# A minibinder against the methyltransferase RsmD

The starting design was a 63-residue minibinder that lay edge to edge with a β-strand of its target, the bacterial 16S rRNA (guanine(966)-N(2))-methyltransferase RsmD. All structures and binding effects described here were predicted by computer, not measured in a laboratory.

Target sequence: MMRIVAGAAKGRRLVAPKGFDVRPTTDRVKEALFSSLQPLLPGARVLDLYAGSGGLGLEALSRGAAVVTFVERAQPAVTALRRNIETVGLPGATVVVGDVAKALRGEVEGGPFDLVLADPPYRMPEAELAAVLKALAGHLTDGAAVVIERAARDGSPPWPADLLPGSPRRYGDTALHRADRVPPPEPNHPGQE

Starting binder sequence: MEILVVAFRERLFVWRRYMSPDGLIETLIMVEPRPPGATLEEIAEMYRREYPGYDVSVVELPD

A model of the two together, with the target as the first chain:
Amino acid sequence: MMRIVAGAAKGRRLVAPKGFDVRPTTDRVKEALFSSLQPLLPGARVLDLYAGSGGLGLEALSRGAAVVTFVERAQPAVTALRRNIETVGLPGATVVVGDVAKALRGEVEGGPFDLVLADPPYRMPEAELAAVLKALAGHLTDGAAVVIERAARDGSPPWPADLLPGSPRRYGDTALHRADRVPPPEPNHPGQE
Amino acid sequence: MEILVVAFRERLFVWRRYMSPDGLIETLIMVEPRPPGATLEEIAEMYRREYPGYDVSVVELPD
Repeated sequence: MMRIVAGAAKGRRLVAPKGFDVRPTTDRVKEALFSSLQPLLPGARVLDLYAGSGGLGLEALSRGAAVVTFVERAQPAVTALRRNIETVGLPGATVVVGDVAKALRGEVEGGPFDLVLADPPYRMPEAELAAVLKALAGHLTDGAAVVIERAARDGSPPWPADLLPGSPRRYGDTALHRADRVPPPEPNHPGQE
Repeated sequence: MEILVVAFRERLFVWRRYMSPDGLIETLIMVEPRPPGATLEEIAEMYRREYPGYDVSVVELPD
């Protein structure tokens, strides 16, 4: 059973997409992840890619994120996501019904983002994931964090150079991979000389 | 640009919706108490006054 673990919507139960065999992120995994993210959550702008029923993004919203934008294309997942947004009952959730790669080529509602949460499909090609991660650069604030949930056996995501990876955290068959955006060098002040 | 109000029990969930080139964009902008005894038509009129120029619709979710 999937539920909100902490924050304003603590204890509210979320539904899974109808007709899908979904493995929700467990309460233990969510607690560990969001304890580490908590310093950046109050007031944060959050992007939840491949959102599914919204468990990660809704946890962030409950814990004080100001806005969460969910990108999801599968209609059963979108239906569950809308219901779960209403169950959480906090304003600031935006659903973009569509493909992640296409959405990232334009402006994404609610950005730029301080935190990206992503749970890409099991069989996504590595080159496709690499392109998505590279496209994120235009959508991130300085110092933003990107978190990818993937099978533990799949190893490190194909991080671009501007995302500095930390050590992964493994929870059974699942691993959480975090990278932080390296701030660009401070530009020379015009007229400084 | 659309306002969709979802009425469920004692609450109204107010969604703003529009179609962008990249797909449907939907935002939950407000959660409000449902006025006791109001019909769906009365609720729709309330939001038409608040959001002039929007297409307003109201639906009720079953219990």

The binder's third strand made backbone hydrogen bonds to the target: Leu24 to target Val97, Glu26 to target Val95, and Leu28 to target Gly92 and Ala93. From the binder's second strand, Phe13 and Trp15 rested on a target helix bearing Arg82, Ile85 and Glu86, while binder Arg16 and Tyr18 reached Glu109 in a target loop.

Each mutant was made from, and compared with, the best design so far, called the parent sequence.

## The edge strand and its neighbours

The L24V/E26F mutant was predicted to bind far more weakly than the starting design. Binder Leu24 had rested against target Val97, and binder Glu26 had formed a salt bridge with target Arg82. The mutant could not be placed reliably, so its contacts were unknown. Losing the charge pair was a plausible cause, although the shorter valine may also have mattered.

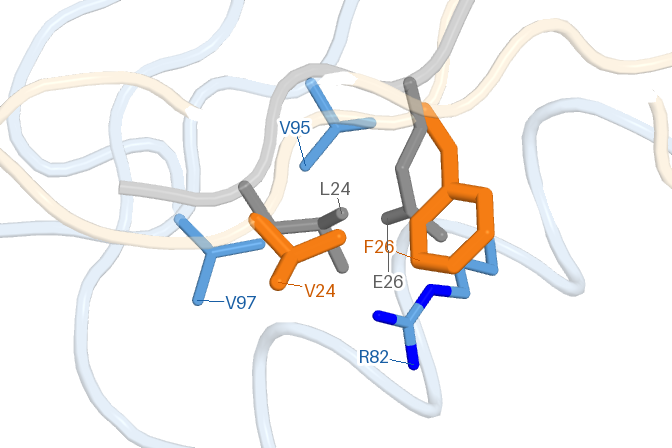
L24V/E26F overlaid on the parent's pose, with old side chains in gray, new ones in orange, and target Arg82, Val95 and Val97 in blue. In every panel, a dashed line is a polar contact in that particular model; some don't hold up in repeat predictions, and the text doesn't count them.

P21E/T27Q was predicted to be deleterious. Binder position 21 only grazed target Lys102, before and after. Gln27 kept the threonine's hydrogen bond and packing with target Thr94 and added a hydrogen bond to target Glu109. However, binder Arg16 and Ile25 lost their hold on that glutamate, and binder Trp15 came away from target Arg82. The longer glutamine may have gained its bond at its neighbours' expense.

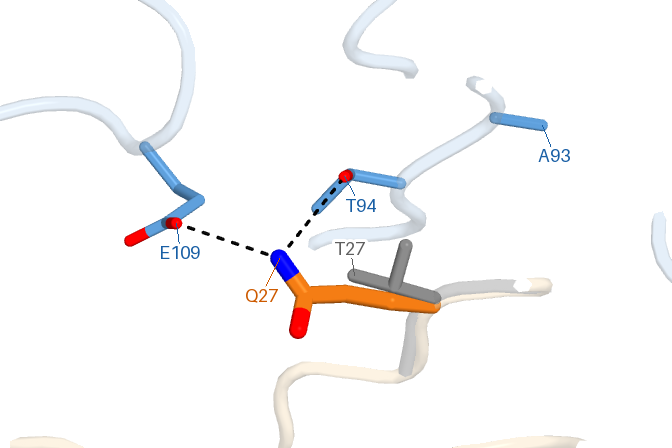
T27Q beside target Ala93, Thr94 and Glu109.

Much weaker binding was predicted for E26M/I29A, and no dependable bound arrangement emerged. Binder Ile29 had only brushed target Pro91, so suspicion fell on position 26, where methionine could not balance the charge of target Arg82. Alanine, a poorer strand former than isoleucine, may have added to the damage.

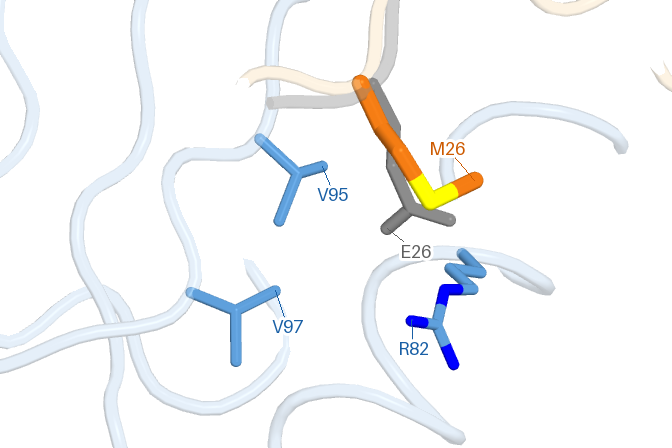
E26M superimposed on the parent's pose, with target Arg82, Val95 and Val97.

The Y18K/E26L mutant was predicted to bind more weakly. Binder Lys18 replaced the tyrosine's hydrogen bond to target Glu109 with a salt bridge. Leu26 kept the backbone pairing and still lay against target Arg82, but without a salt bridge, and binder Ile25 lost its packing with target Val96. The new charge pair apparently did not make up for these losses.

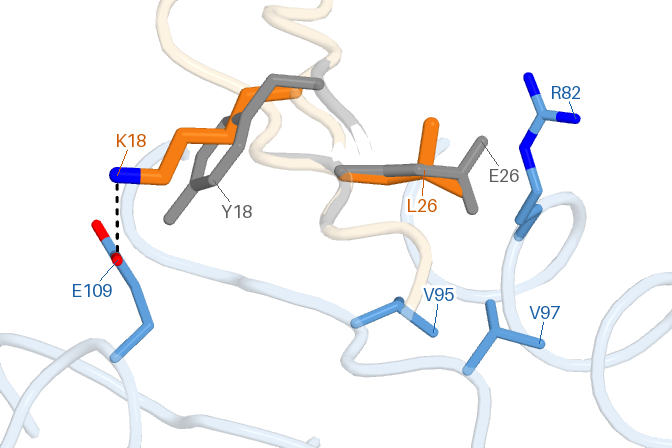
Y18K/E26L with target Arg82, Val95, Val97 and Glu109.

## The hairpin loop and its flanking strands

W15V/D22Y was predicted to be strongly deleterious. In the binder loop, Asp22 had only skimmed the target, whereas Tyr22 spread across target Lys102, Ala103, Arg105 and Gly106. Binder Trp15, however, had covered target Arg82, Ile85 and Glu86 and hydrogen-bonded to the last. Valine made no lasting contact there, and binder Glu26 also stopped packing against Arg82. Removing the large indole ring probably outweighed anything gained in the loop.

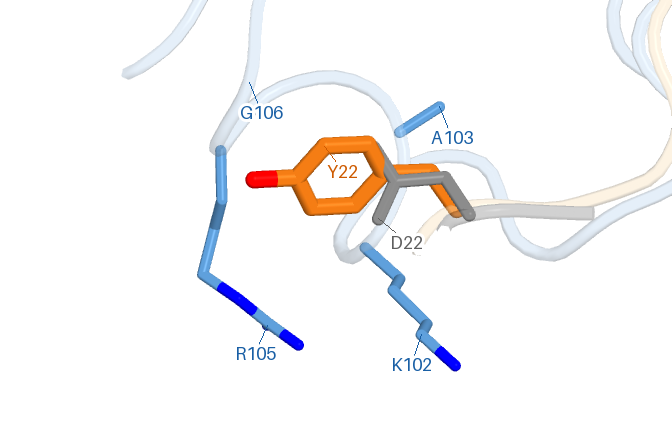
D22Y among target Lys102, Ala103, Arg105 and Gly106.

For D22N/T27V, the prediction was far weaker binding. Binder Asn22 gained hydrogen bonds to the backbone of target Ala103 and Glu107. Val27, shaped like threonine but lacking its hydroxyl, lost the hydrogen bond and most of the contact with target Thr94. Elsewhere, binder Phe13 gained packing with target Gly89, but binder Arg16 lost its salt bridge, and Trp15 and Glu26 packed less fully against the target helix. The hydroxyl may have helped seat the strand, though its effect was not isolated.

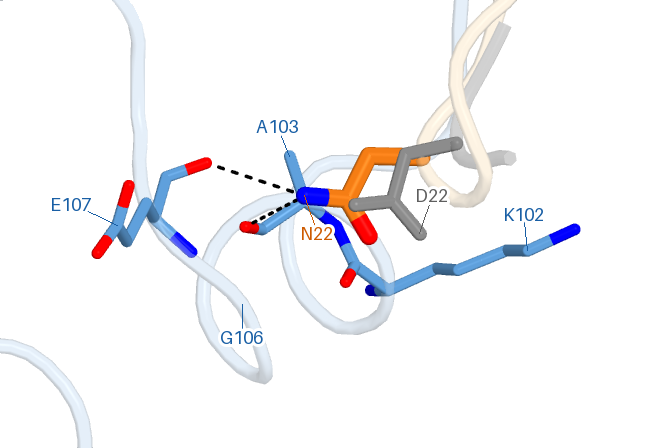
D22N near target Lys102, Ala103, Gly106 and Glu107.

The S20G/D22V mutant was predicted to bind more tightly, and it became the parent sequence. Binder Val22 settled against target Lys102 and Ala103, where aspartate had made only glancing contact. A small nonpolar side chain can suit an alanine methyl group and the hydrocarbon stem of a lysine. Neither serine nor glycine at binder position 20 engaged the target, but glycine may have eased the nearby turn, so the credit belonged to the pair.

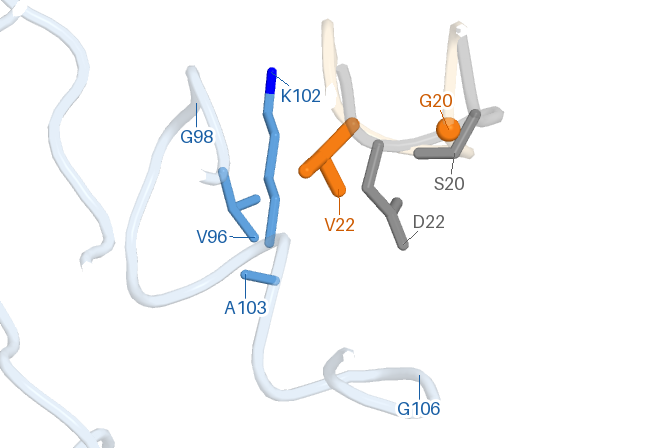
S20G/D22V with target Val96, Gly98, Lys102, Ala103 and Gly106.

Y18H/E26D was predicted to be neutral and was not carried forward. Binder His18 scarcely reached target Glu109, suggesting that the tyrosine's hydrogen bond was dispensable. Binder Asp26 gave up the packing against target Arg82 but kept both the salt bridge and the backbone bond to target Val95. Set beside the phenylalanine, methionine and leucine mutants, this implied that negative charge mattered more than length at position 26.

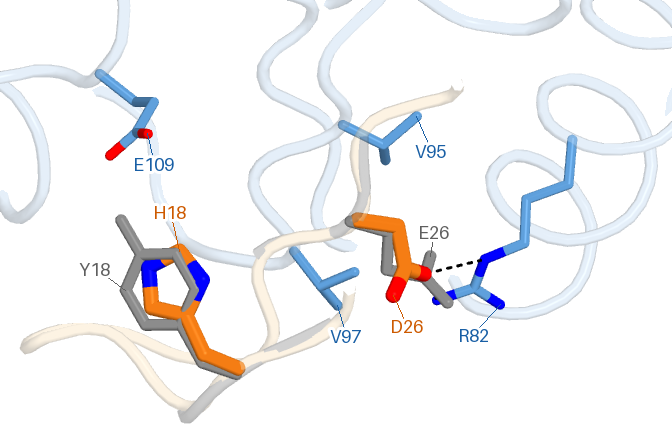
Y18H/E26D beside target Arg82, Val95, Val97 and Glu109.

A strongly deleterious effect was predicted for R11E/G23K. Binder Arg11 had sat near target Arg12, so reversing its charge could in principle have turned repulsion into attraction, yet the mutant found no convincing position on the target. Binder Gly23 had lightly touched target Val97 at the start of the paired strand, where a lysine may have been hard to accommodate. The contacts did not settle which edit was responsible.

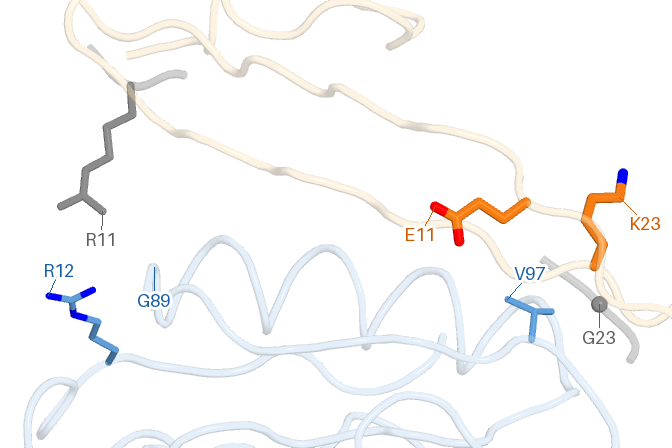
R11E/G23K overlaid on the parent's pose, with target Arg12, Gly89 and Val97.

The V22M/L24H mutant was predicted to bind more weakly. Binder Met22 retained the packing with target Lys102 and Ala103 and extended it to Gly106, while binder His24 kept both the backbone bond and the packing with target Val97. No lost contact explained the result, though polar histidine was perhaps a poorer partner for valine than leucine had been.

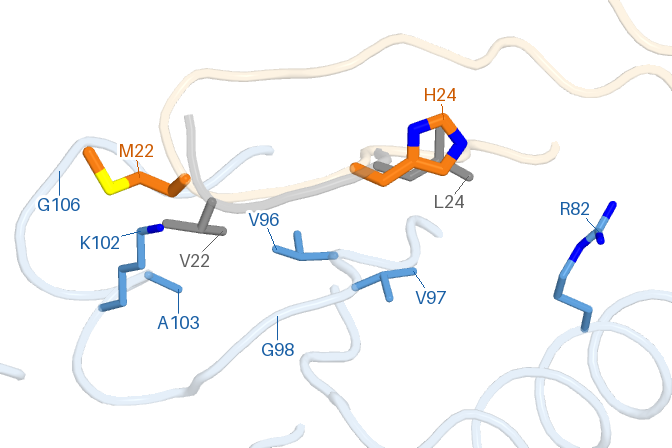
V22M/L24H with nearby target residues, including Val97, Lys102, Ala103 and Gly106.

## The binder's sheet and the target helix

F8R/V59I was predicted to be beneficial, and both edits joined the parent sequence. Binder Phe8, on the first strand, had made no sustained contact, whereas the long, positive Arg8 formed a salt bridge with Glu86 on the target helix. Binder position 59 stayed out of the interface as either valine or isoleucine. The new charge pair was the likelier explanation, although an effect of Ile59 on the binder's fold could not be excluded.

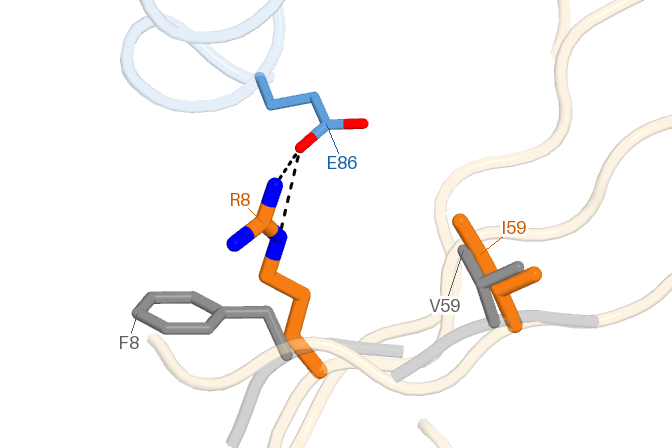
F8R/V59I shown with target Glu86.

Far weaker binding was predicted for F13R/W15R, which could not be positioned with any certainty. Binder Phe13 had leaned on target Glu86, and binder Trp15 had spanned target Arg82, Ile85 and Glu86. Although arginine can pair with glutamate, these edits removed the aromatic cover of the helix and put positive charge near Arg82, and both changes were probably unfavorable.

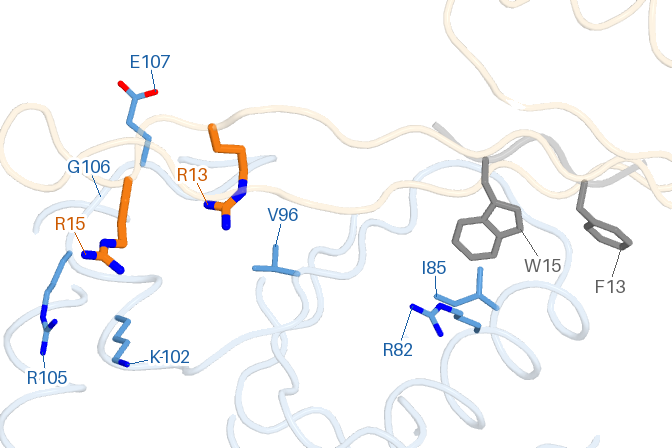
F13R/W15R superimposed on the parent's pose, with target residues including Arg82, Ile85 and Val96.

The G23L/I25L mutant was predicted to be strongly deleterious, and its placement on the target was unresolved. Binder Ile25 had packed against target Val96 and Glu109, and leucine lacks the β-branching that suits isoleucine to a strand. As with G23K, a bulky residue had also replaced binder Gly23, hinting that this site needed glycine's small size or backbone freedom. Neither glycine edit was tested alone.

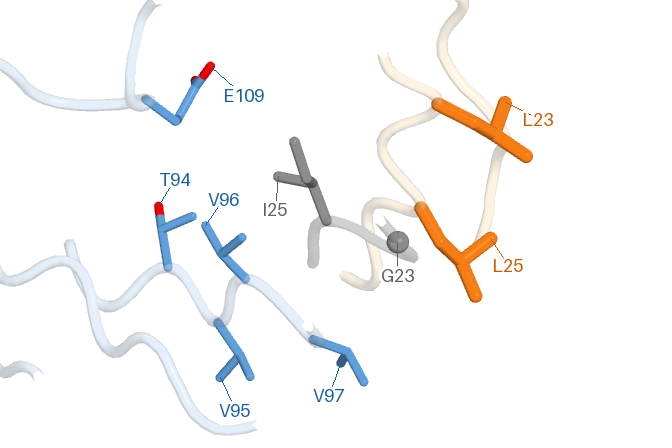
G23L/I25L overlaid on the parent's pose, with target Thr94, Val95, Val96, Val97 and Glu109.

With R8Q/F13M, the binder was predicted to bind more weakly. Its Met13 still lay against target Glu86, as phenylalanine had, but uncharged Gln8 lost the salt bridge and hardly met that glutamate. This supported a role for the positive charge at position 8, though losing the aromatic ring may also have contributed.

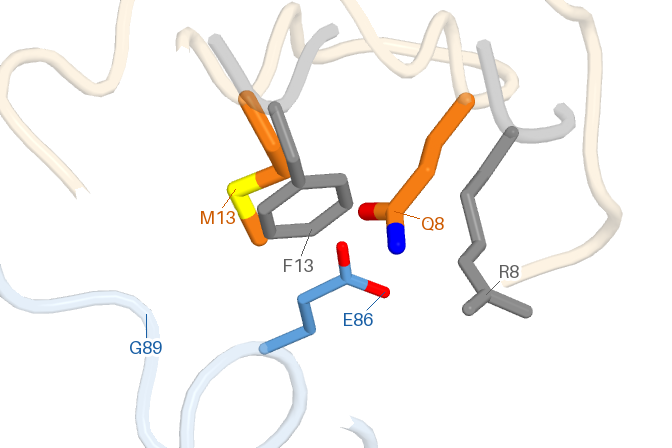
R8Q/F13M near target Glu86 and Gly89.

F13L/Y18G was predicted to be highly deleterious. The binder adopted a different pose, with its Leu13 against target Ile85 instead of Glu86 and its Gly18 out of contact. Since the His18 mutant had tolerated losing the hydrogen bond to target Glu109, that loss alone seemed insufficient. Glycine may have loosened the second strand, or leucine may have altered the fit on the helix.

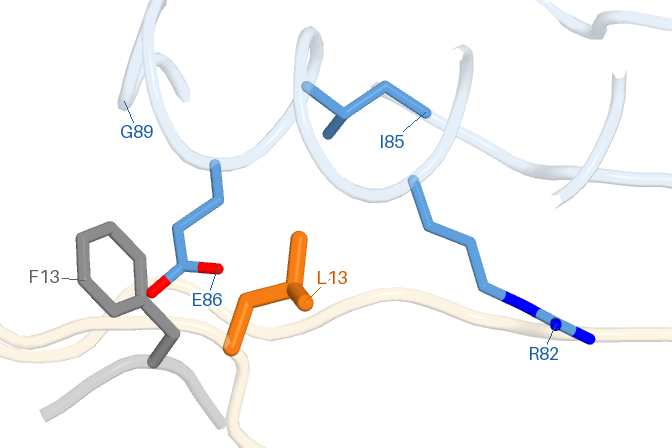
F13L with target Arg82, Ile85, Glu86 and Gly89.

The V6Y/I25Y mutant was predicted to bind much more weakly. Binder position 6 remained at the fringe of target Glu86, and binder Tyr25 packed against target Val96 and Glu109 as isoleucine had. The contacts therefore did not explain the large drop. The bulky rings may have fitted poorly where β-branched residues had been.

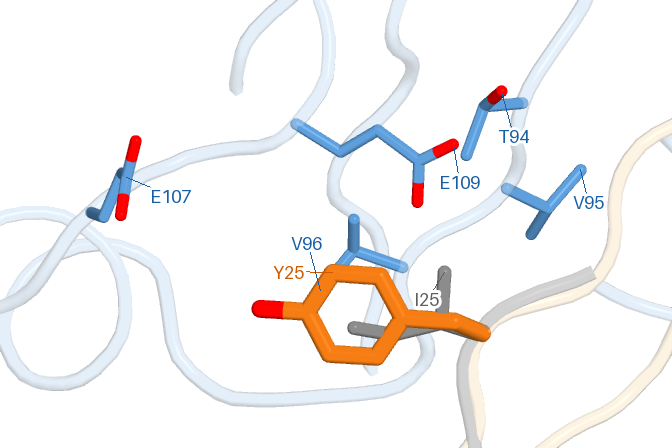
I25Y beside target Thr94, Val95, Val96, Glu107 and Glu109.

A deleterious effect was predicted for V6I/L24F. Binder Ile6 still only brushed target Glu86, and binder Phe24 preserved the backbone bond and packing with target Val97. However, binder Glu26 no longer packed against target Arg82. Positions 24 and 26 lay on the same face of the strand, so the larger ring may have disturbed its neighbour.

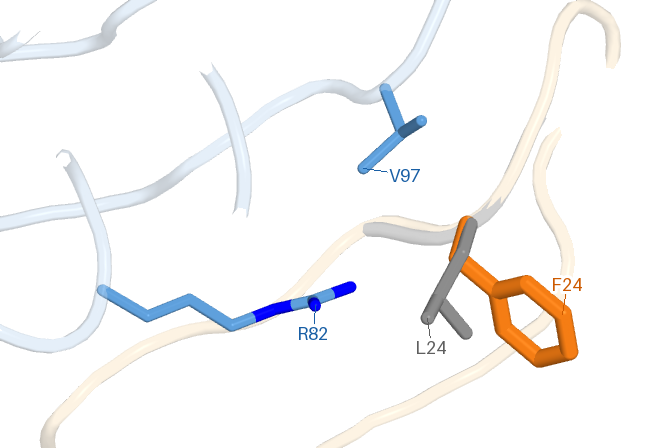
L24F with target Arg82 and Val97.

The W15M/R16H mutant was predicted to bind more weakly. Binder Met15 kept none of the tryptophan's hold on target Arg82, Ile85 and Glu86, although binder Leu28 gained packing with target Pro91. Binder His16 made no persistent contact, but in this parent sequence Arg16 had only grazed target Glu109. As with W15V, the missing indole seemed the main cost.

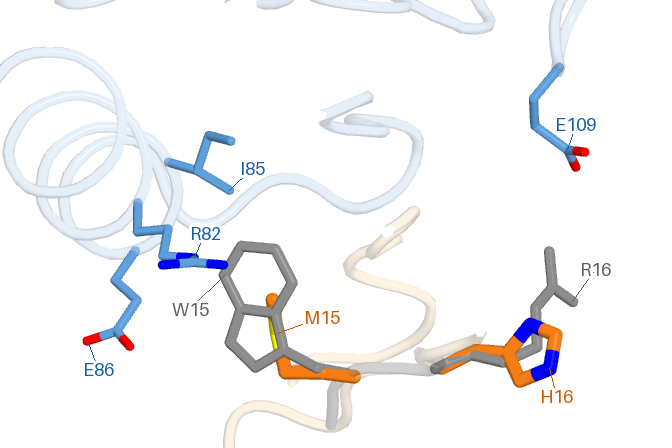
W15M/R16H with target Arg82, Ile85, Glu86 and Glu109.

## The interface as a whole

The best design overall carried F8R/S20G/D22V/V59I and was predicted to bind more tightly than the starting design. Its confidently modelled interface retained the paired strand and the aromatic contacts, and added loop packing and a salt bridge to the target helix.

Final binder sequence: MEILVVARRERLFVWRRYMGPVGLIETLIMVEPRPPGATLEEIAEMYRREYPGYDVSVIELPD

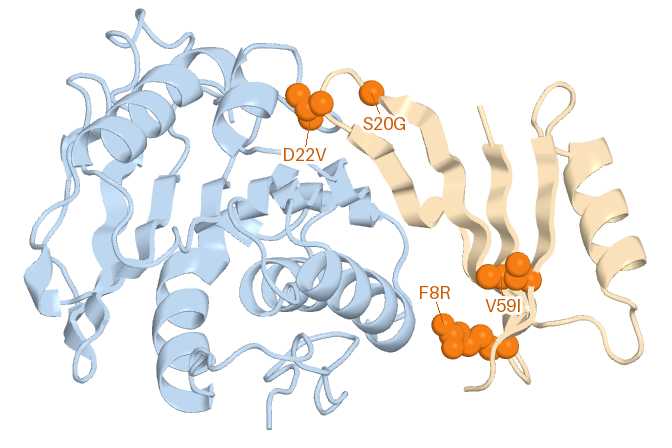
The whole final complex, with the target in pale blue, the binder in pale orange, and side chains that differ from the start as orange spheres.

Because edits came in pairs, the preferences of single positions remained inferences. The predictions favored a binder whose edge strand paired with the target backbone through positions 24, 26 and 28. Along that strand, they favored aliphatic Leu24 and Ile25 against target Val97 and Val96, an acidic residue at 26 for target Arg82, and the hydroxyl of Thr27 for target Thr94. Binder Leu28 and Val31 packed against target Ile85 and Gly89 but were never varied.

Toward the target helix, the predictions favored aromatic Phe13 and Trp15 on the binder, with a positive side chain at position 8 to meet target Glu86. In the binder loop, they favored compact, nonpolar Val22, accompanied by Gly20, against target Lys102 and Ala103. The binder changes to avoid, by these predictions, were removing the charge at 26, replacing Trp15, adding bulk at 23, placing rings at 24 or 25, and putting glycine at 18. A new contact seldom appeared to repay the loss of an established one.